The target was the tissue inhibitor of metalloproteinase from Winogradskyella wandonensis.

Target sequence: MNDVKTEFKNSDIVLVGKVISKQEIDSEKGKINKFQVKVYRFYKGLNEKKTVAVYSPKGASSCGVNFEIGKVYILYGFEDGVFERYKTGKFAKSETYWTSRCHRNRKYSKQEISLIKKIATN

Starting nanobody (VHH), numbered sequentially along the chain: EVQLVESGGGLVQPGGSLRLSCAASGRTDDLFRVGWFRQAPGQEREFVALINLFIDRTDYSDSAKGRFTISRDNAKNTVYLQMNSLKPEDTGVYFCAARSLSNPRTIYWGQGTQVTVSS

Structure prediction before any mutation:
Amino acid sequence: MNDVKTEFKNSDIVLVGKVISKQEIDSEKGKINKFQVKVYRFYKGLNEKKTVAVYSPKGASSCGVNFEIGKVYILYGFEDGVFERYKTGKFAKSETYWTSRCHRNRKYSKQEISLIKKIATN
Amino acid sequence: EVQLVESGGGLVQPGGSLRLSCAASGRTDDLFRVGWFRQAPGQEREFVALINLFIDRTDYSDSAKGRFTISRDNAKNTVYLQMNSLKPEDTGVYFCAARSLSNPRTIYWGQGTQVTVSS
Repeated sequence: MNDVKTEFKNSDIVLVGKVISKQEIDSEKGKINKFQVKVYRFYKGLNEKKTVAVYSPKGASSCGVNFEIGKVYILYGFEDGVFERYKTGKFAKSETYWTSRCHRNRKYSKQEISLIKKIATN
Repeated sequence: EVQLVESGGGLVQPGGSLRLSCAASGRTDDLFRVGWFRQAPGQEREFVALINLFIDRTDYSDSAKGRFTISRDNAKNTVYLQMNSLKPEDTGVYFCAARSLSNPRTIYWGQGTQVTVSS
């Protein structure tokens, strides 16, 4: 598990939000969860949306995430459709994000937010 | 560790078709995005097509739209690029690339397969 600075640098978005719904979706690669998240604050990423979709594998991956509805989390996410910049092009920005348990997602804590704030003002 | 092996390249006349395959092996459980890229001699590698392995979201470059189709067979851990109406401009080495959710900073690349479209 990365420290906060490394995880912040490697993420496309960092936010605090409340999980307001969860939908289990069957896929050919196993079950996935689609969470709708009401965003209280973005610390990283473009920020005009009040609600975002966050996806995570549910099943056989050791990194599956199962957020609880009604709980507030600190989320570290990755844009769907972004495949690392290559020299000649950009993908269109996505409004859907992916995460997993292998990242620093956690219930809201003042300690973690304090660390994030120091990194984000840098 | 993930290994990617491309196949299906070859020589084809303009207007012809080829289907490329990208077979993944190793720790593939959390691979979530696979893309095709190509590189013509003397040019930079360019994006062709992308698929999300979980939700069937696909994206295409402008040059690929309407002619190429990316698809997957998860049982075989294989992603395909069906290339129709091939043009000489499509000539190049085609690479597949993959990213995982557990290690999203790492891009796994295949060795590439040559596609030559000539009249």

Every structure and every effect on binding described here was predicted by computation, not measured.

The first mutant combined p.Arg99Ser and p.Leu101Val in the binder's CDR3; predicted binding was greatly improved, and it became the parent. Arg99 had rested against target Phe83, which serine only grazed. Val101 lost target Trp98 but kept the contact with Pro57 and the backbone hydrogen bond to His103. Binder Phe32 and Trp109 newly reached target Asp80 and Tyr86, respectively. Smaller side chains may have let the binder settle better, although neither mutation was tested alone.

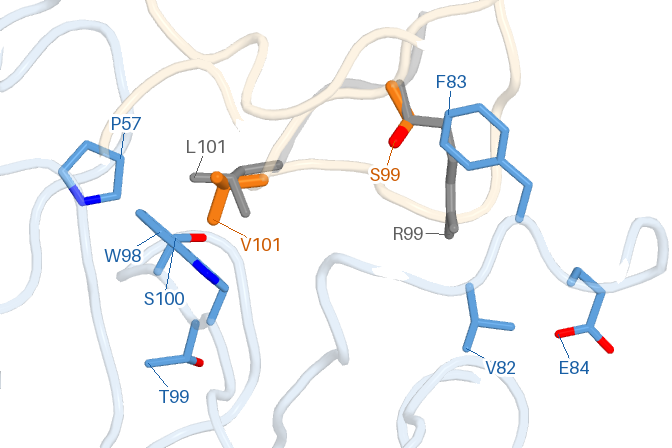
Mutations p.Arg99Ser and p.Leu101Val are shown with old side chains gray, new ones orange and target residues, including Pro57, Phe83 and Trp98, blue. Dashes in these pictures mark polar contacts in a single prediction; the discussion ignores those that don't recur across predictions.

With p.Asp29Met and p.Arg33Asn in CDR1, predicted binding was sharply reduced. No reliable binding mode emerged. In the parent, Asp29 had hydrogen-bonded to target Ser61, and Arg33 to the backbone of target Glu79, Asp80 and Val82. Methionine lacks the carboxylate, and asparagine was probably too short to replace arginine.

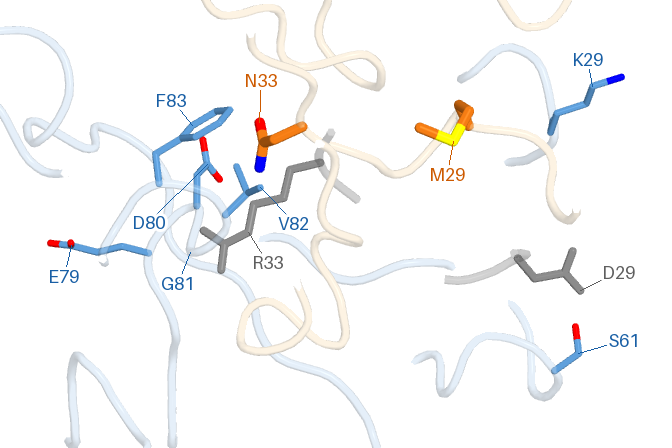
Mutations p.Asp29Met and p.Arg33Asn appear with target Lys29, Ser61 and Glu79 to Phe83.

Pairing p.Phe54Tyr in CDR2 with p.Ser99Lys in CDR3 reduced predicted binding. Tyr54 lay against the same target residues as phenylalanine: Lys29, Ile32, Pro57 and Trp98. Lys99 put a long, positive side chain back against target Phe83, and binder Phe32 lost target Asp80. This partial return to the starting arrangement made lysine the likelier cause.

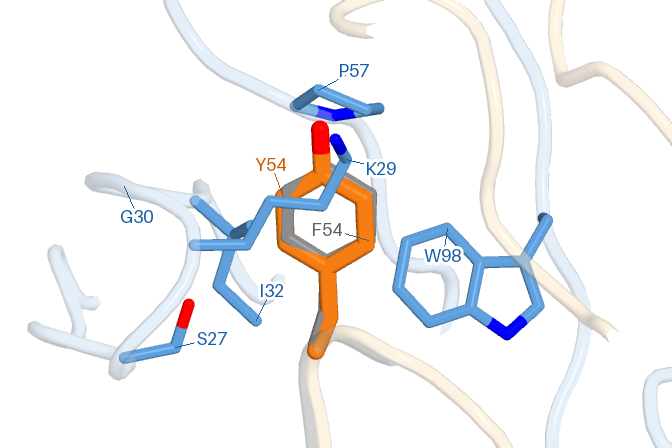
Mutation p.Phe54Tyr is shown among target Lys29, Ile32, Pro57 and Trp98.

The CDR3 mutations p.Ser102Asp and p.Arg105Asp left predicted binding essentially unchanged, and the parent was kept. Asp102 stayed against target Cys102 and added hydrogen bonds to Ser100 and, through the backbone, His103. Asp105 still touched target Asn10 but gave up arginine's salt bridges to Asp12 and Glu84, along with its closeness to the like-charged Lys44. Gains and losses may have cancelled.

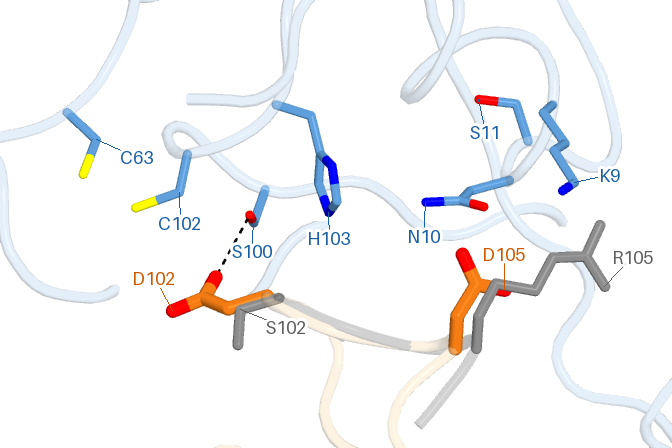
Target Asn10, Ser100, Cys102 and His103 accompany p.Ser102Asp and p.Arg105Asp.

A mutant carrying p.Arg33Tyr in CDR1 and p.Arg57Lys in CDR2 showed strongly reduced predicted binding. Tyr33 bonded to target Asp80 but no longer to the backbone of Glu79 or Val82. Lys57 kept the positive charge yet lost the salt bridge to target Asp80 and hydrogen bonds to Ser94 and Thr96. Both sites may have depended on arginine's ability to bond to several partners at once.

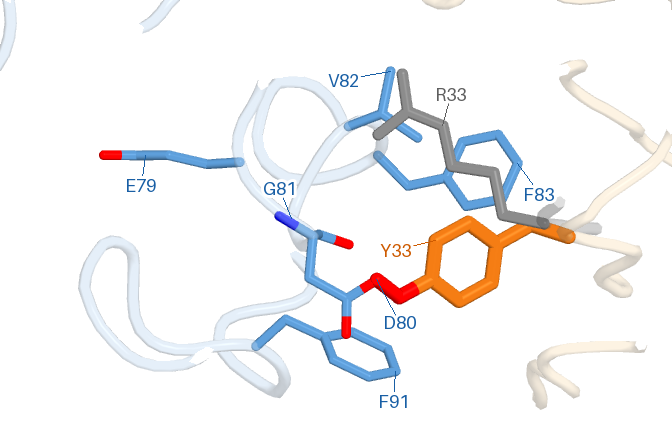
Mutation p.Arg33Tyr is drawn beside target Glu79 to Phe83.

After p.Asp59Glu in CDR2 and the CDR3 reversion p.Ser99Arg, predicted binding was greatly reduced. Neither acid at binder position 59 made a stable target contact. Arg99 again leaned on target Phe83, while binder Phe32 lost target Asp80 and binder Ile55 lost target Trp98. As with lysine, a long side chain here seemed to make its own contact at the expense of others.

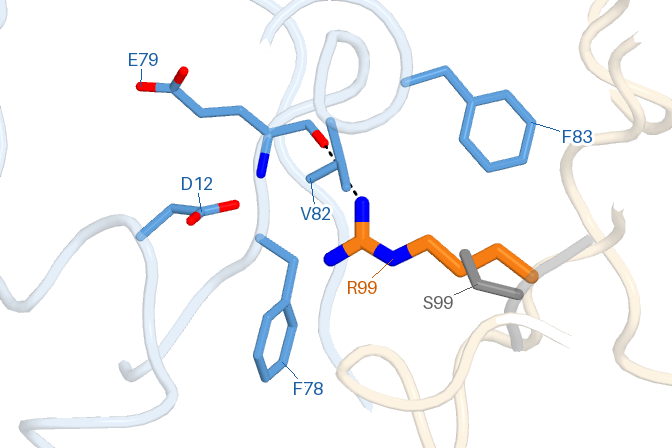
Mutation p.Ser99Arg appears with target Phe78, Val82 and Phe83.

Together, p.Phe32Met in CDR1 and p.Phe54Leu in CDR2 reduced predicted binding severely. The binder could not be placed with confidence. Both parental rings had touched target Trp98, so removing them may have dismantled a shared hydrophobic patch, but their contributions could not be separated.

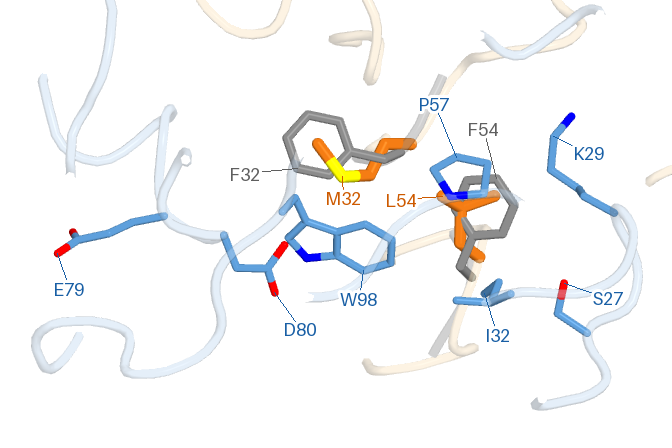
Mutations p.Phe32Met and p.Phe54Leu are shown with target Ile32, Pro57, Asp80 and Trp98.

For p.Phe54Asp in CDR2 with p.Arg105Thr in CDR3, predicted binding was greatly reduced. The arrangement of the complex was uncertain. Arg105 had already been replaced without a net cost, which pointed to position 54: a small, charged carboxylate would poorly suit the nonpolar surfaces of target Ile32, Pro57 and Trp98.

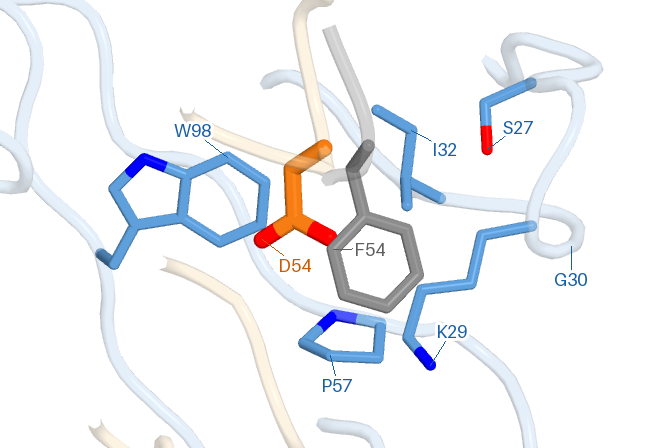
Mutation p.Phe54Asp is overlaid on the parent's pose beside target Lys29, Ile32, Pro57 and Trp98.

The CDR2 pair p.Ile55Val and p.Arg57Tyr reduced predicted binding. Val55 preserved the contacts with target Tyr55 and Trp98. Tyr57 lay against target Asp80 but, being neutral, could not form the salt bridge, which was the more plausible loss.

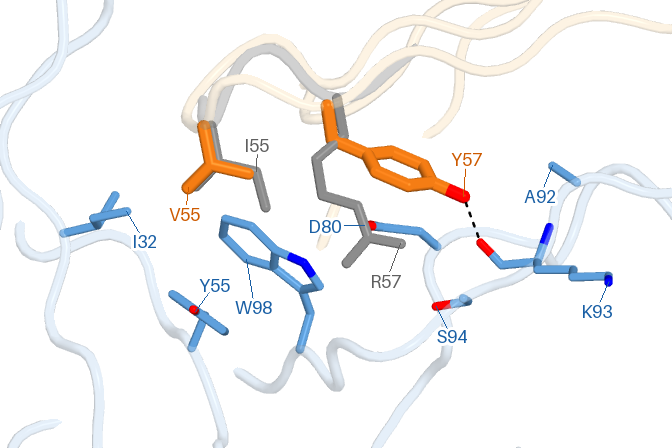
Target Tyr55, Asp80, Ser94 and Trp98 are drawn around p.Ile55Val and p.Arg57Tyr.

On its own, p.Phe54Tyr improved predicted binding, and this mutant became the parent. The ring retained target Lys29, Ile32, Pro57 and Trp98 and also reached Gly30. Binder Leu31 gained a backbone hydrogen bond to target Lys29, and binder Phe32 met target Phe78. Tyrosine apparently extended the aromatic fit, strengthening the case that Lys99 had caused the earlier double mutant's decline.

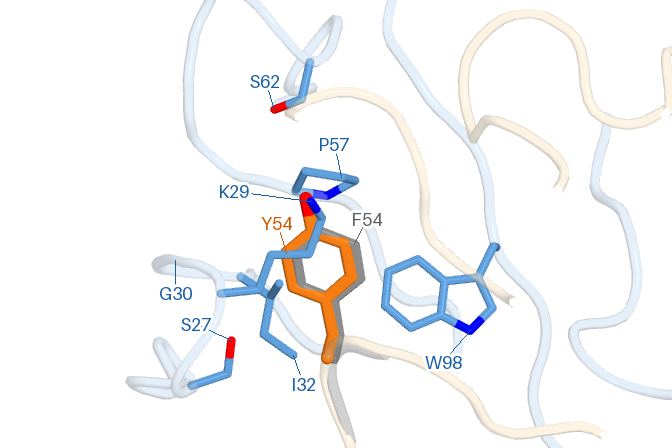
Mutation p.Phe54Tyr appears with target Lys29, Gly30, Ile32, Pro57 and Trp98.

At the neighboring CDR2 position, p.Leu53Trp greatly reduced predicted binding. Tryptophan rested on target Lys29 as leucine had, but binder Leu31 lost its backbone bond to that lysine while binder Asn77 gained a hydrogen bond to it. The bulky ring may have shifted the local fit, though the contacts did not explain so large an effect.

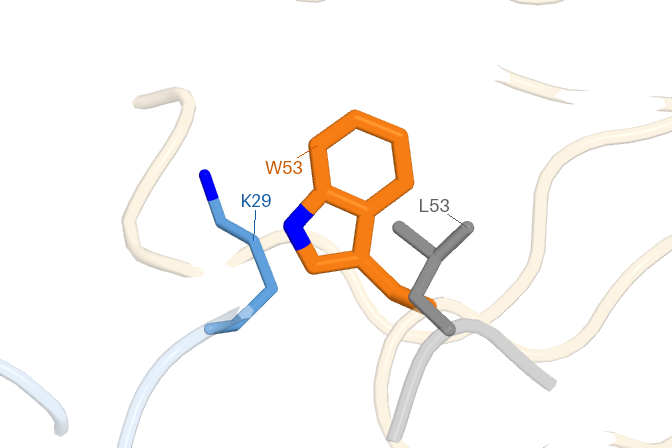
Mutation p.Leu53Trp is shown beside target Lys29.

When p.Asp29Tyr in CDR1 was combined with p.Arg57Thr in CDR2, predicted binding was strongly reduced. Tyr29 engaged target Lys29 and Ser61, which aspartate had only brushed. Thr57, short and uncharged, had no lasting target contact, so losing the salt bridge to target Asp80 probably outweighed any gain.

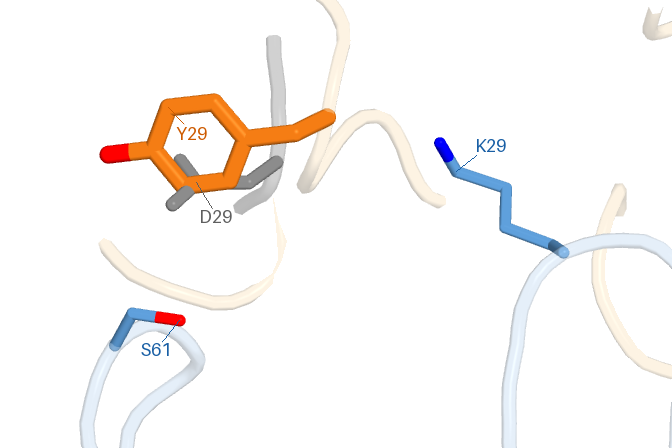
Mutation p.Asp29Tyr is drawn with target Lys29 and Ser61.

The single CDR1 mutation p.Arg33Tyr sharply reduced predicted binding. Tyrosine kept the contact with target Phe83 and hydrogen-bonded to Asp80, but arginine's bonds to the backbone of Glu79 and Gly81 were gone. This isolated a cost at position 33 and suggested that this acidic target loop preferred a positive group with several hydrogen-bond donors.

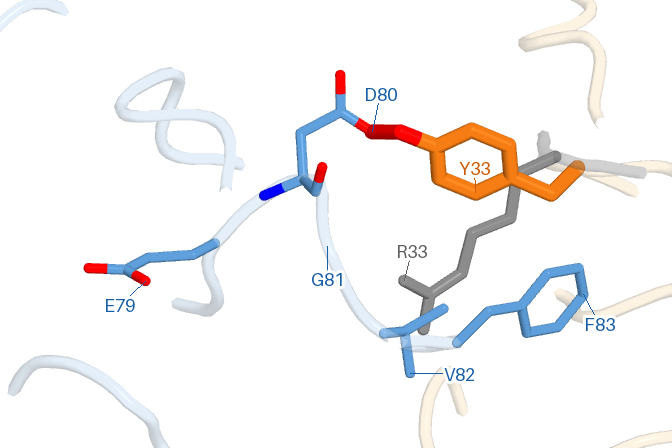
Target Glu79, Asp80, Gly81, Val82 and Phe83 are shown with p.Arg33Tyr.

With p.Asp30Glu and p.Leu31Ile in CDR1, predicted binding was reduced. Glu30 lost a marginal contact with target Ser62, Ile31 kept the backbone bond to target Lys29, and binder Arg33 switched partners along the target backbone. These small shifts offered no clear explanation.

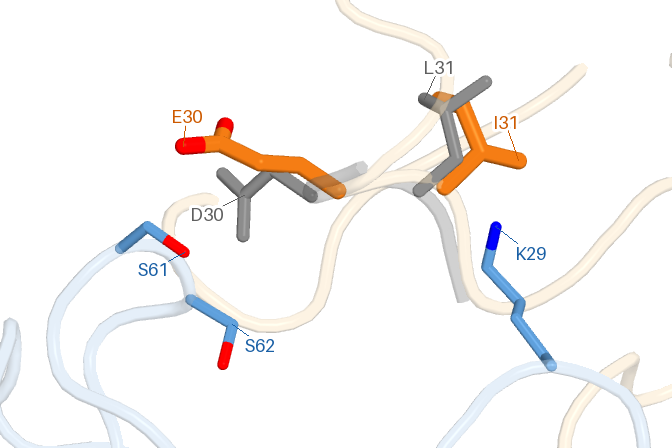
Mutations p.Asp30Glu and p.Leu31Ile appear with target Lys29, Ser61 and Ser62.

Another CDR1 pair, p.Asp30Ser and p.Phe32Leu, improved predicted binding, and both were carried into the new parent. Ser30 settled against target Ser62, and binder Asp29 against target Ser61. Leu32 held target Phe78 and Trp98 but released Asp80, which binder Arg33 now touched. Smaller residues may have seated the loop more closely. Neither mutation could be credited alone, but position 32 evidently did not require a ring.

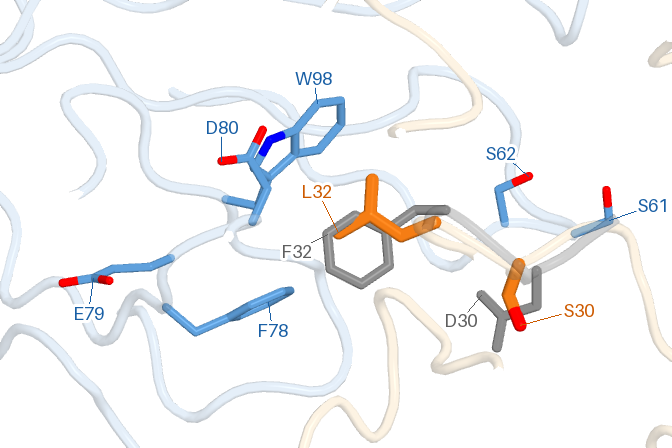
Mutations p.Asp30Ser and p.Phe32Leu are shown with target Ser61, Ser62, Phe78 and Trp98.

Introducing p.Arg57Asn in CDR2 and p.Ala98Thr in CDR3 reduced predicted binding. Position 98 only skimmed target Phe83 with either side chain. Asn57 lost both the salt bridge to target Asp80 and the hydrogen bond to Ser94, again suggesting a need for arginine's reach and charge.

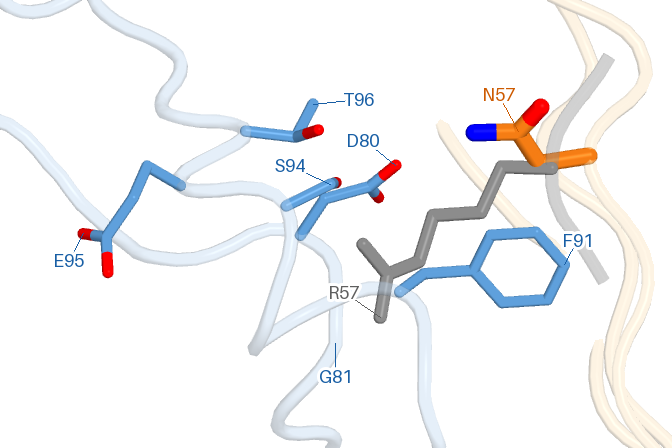
Mutation p.Arg57Asn is drawn with target Asp80, Phe91 and Ser94.

After p.Arg105Asn in CDR3, predicted binding was effectively unchanged, so the parent stayed. Asparagine preserved the hydrogen bond to the backbone of target Asn10 but lost the packing against that residue and the salt bridge to Asp12. That bridge apparently contributed little.

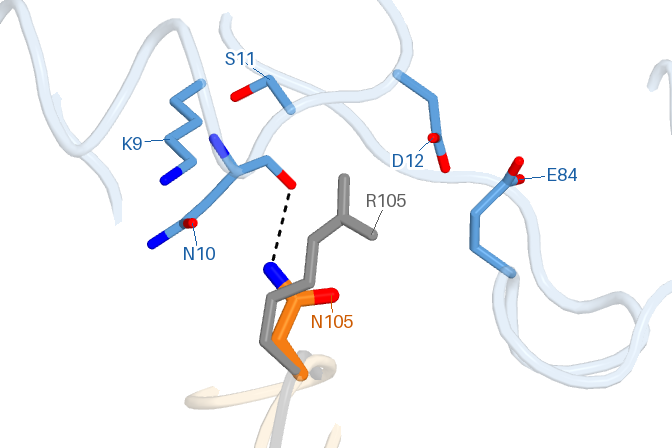
Mutation p.Arg105Asn appears with target Asn10, Asp12 and Glu84.

The CDR2 mutation p.Tyr54Lys greatly reduced predicted binding. No dependable model of the complex resulted. Tyrosine had covered target Lys29, Ile32, Pro57 and Trp98; lysine would remove that flat surface and bring a positive charge near Lys29, either of which could account for the result.

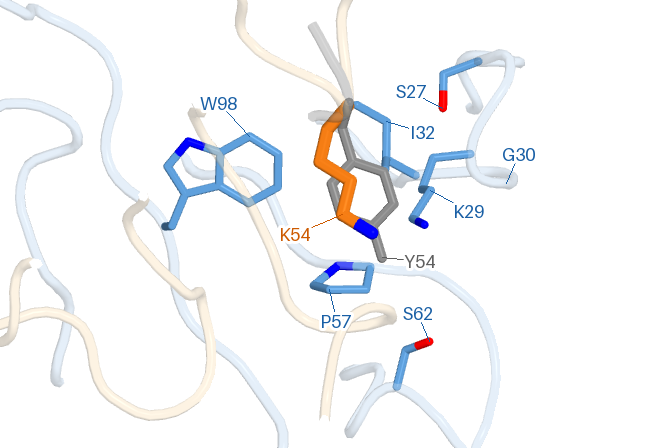
Target Lys29, Ile32, Pro57 and Trp98 are drawn around p.Tyr54Lys.

The best design overall carried p.Asp30Ser, p.Phe32Leu, p.Phe54Tyr, p.Arg99Ser and p.Leu101Val. Its predicted binding was greatly improved over the starting nanobody, and its interface was modelled with moderate confidence.

Final sequence: EVQLVESGGGLVQPGGSLRLSCAASGRTDSLLRVGWFRQAPGQEREFVALINLYIDRTDYSDSAKGRFTISRDNAKNTVYLQMNSLKPEDTGVYFCAASSVSNPRTIYWGQGTQVTVSS

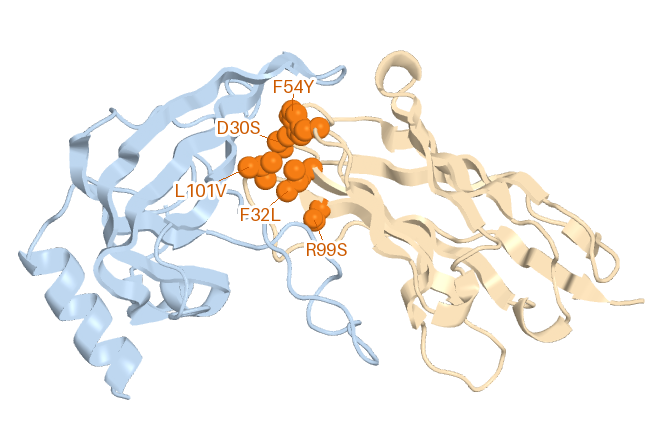
The whole complex is shown with the target pale blue, the binder pale orange and side chains that differ from the start as orange spheres.

Taken together, the predictions favored a binder anchored in two places. One was an aromatic ring at binder position 54, preferably tyrosine, against target Lys29, Ile32, Pro57 and Trp98. The other was a pair of arginines at the target loop around Asp80: binder Arg33 bonding to its backbone and Arg57 forming the salt bridge, although Arg57 was only ever replaced alongside another mutation. Around these anchors, paired mutations favored compact binder residues: Ser30 by target Ser62, Leu32 on target Phe78 and Trp98, Ser99 by target Phe83 and Val101 on target Pro57. Binder position 105 tolerated losing its charge. The predictions argued against nonaromatic or charged residues at 54, replacement of either anchoring arginine, tryptophan at 53 and long, positive side chains at 99.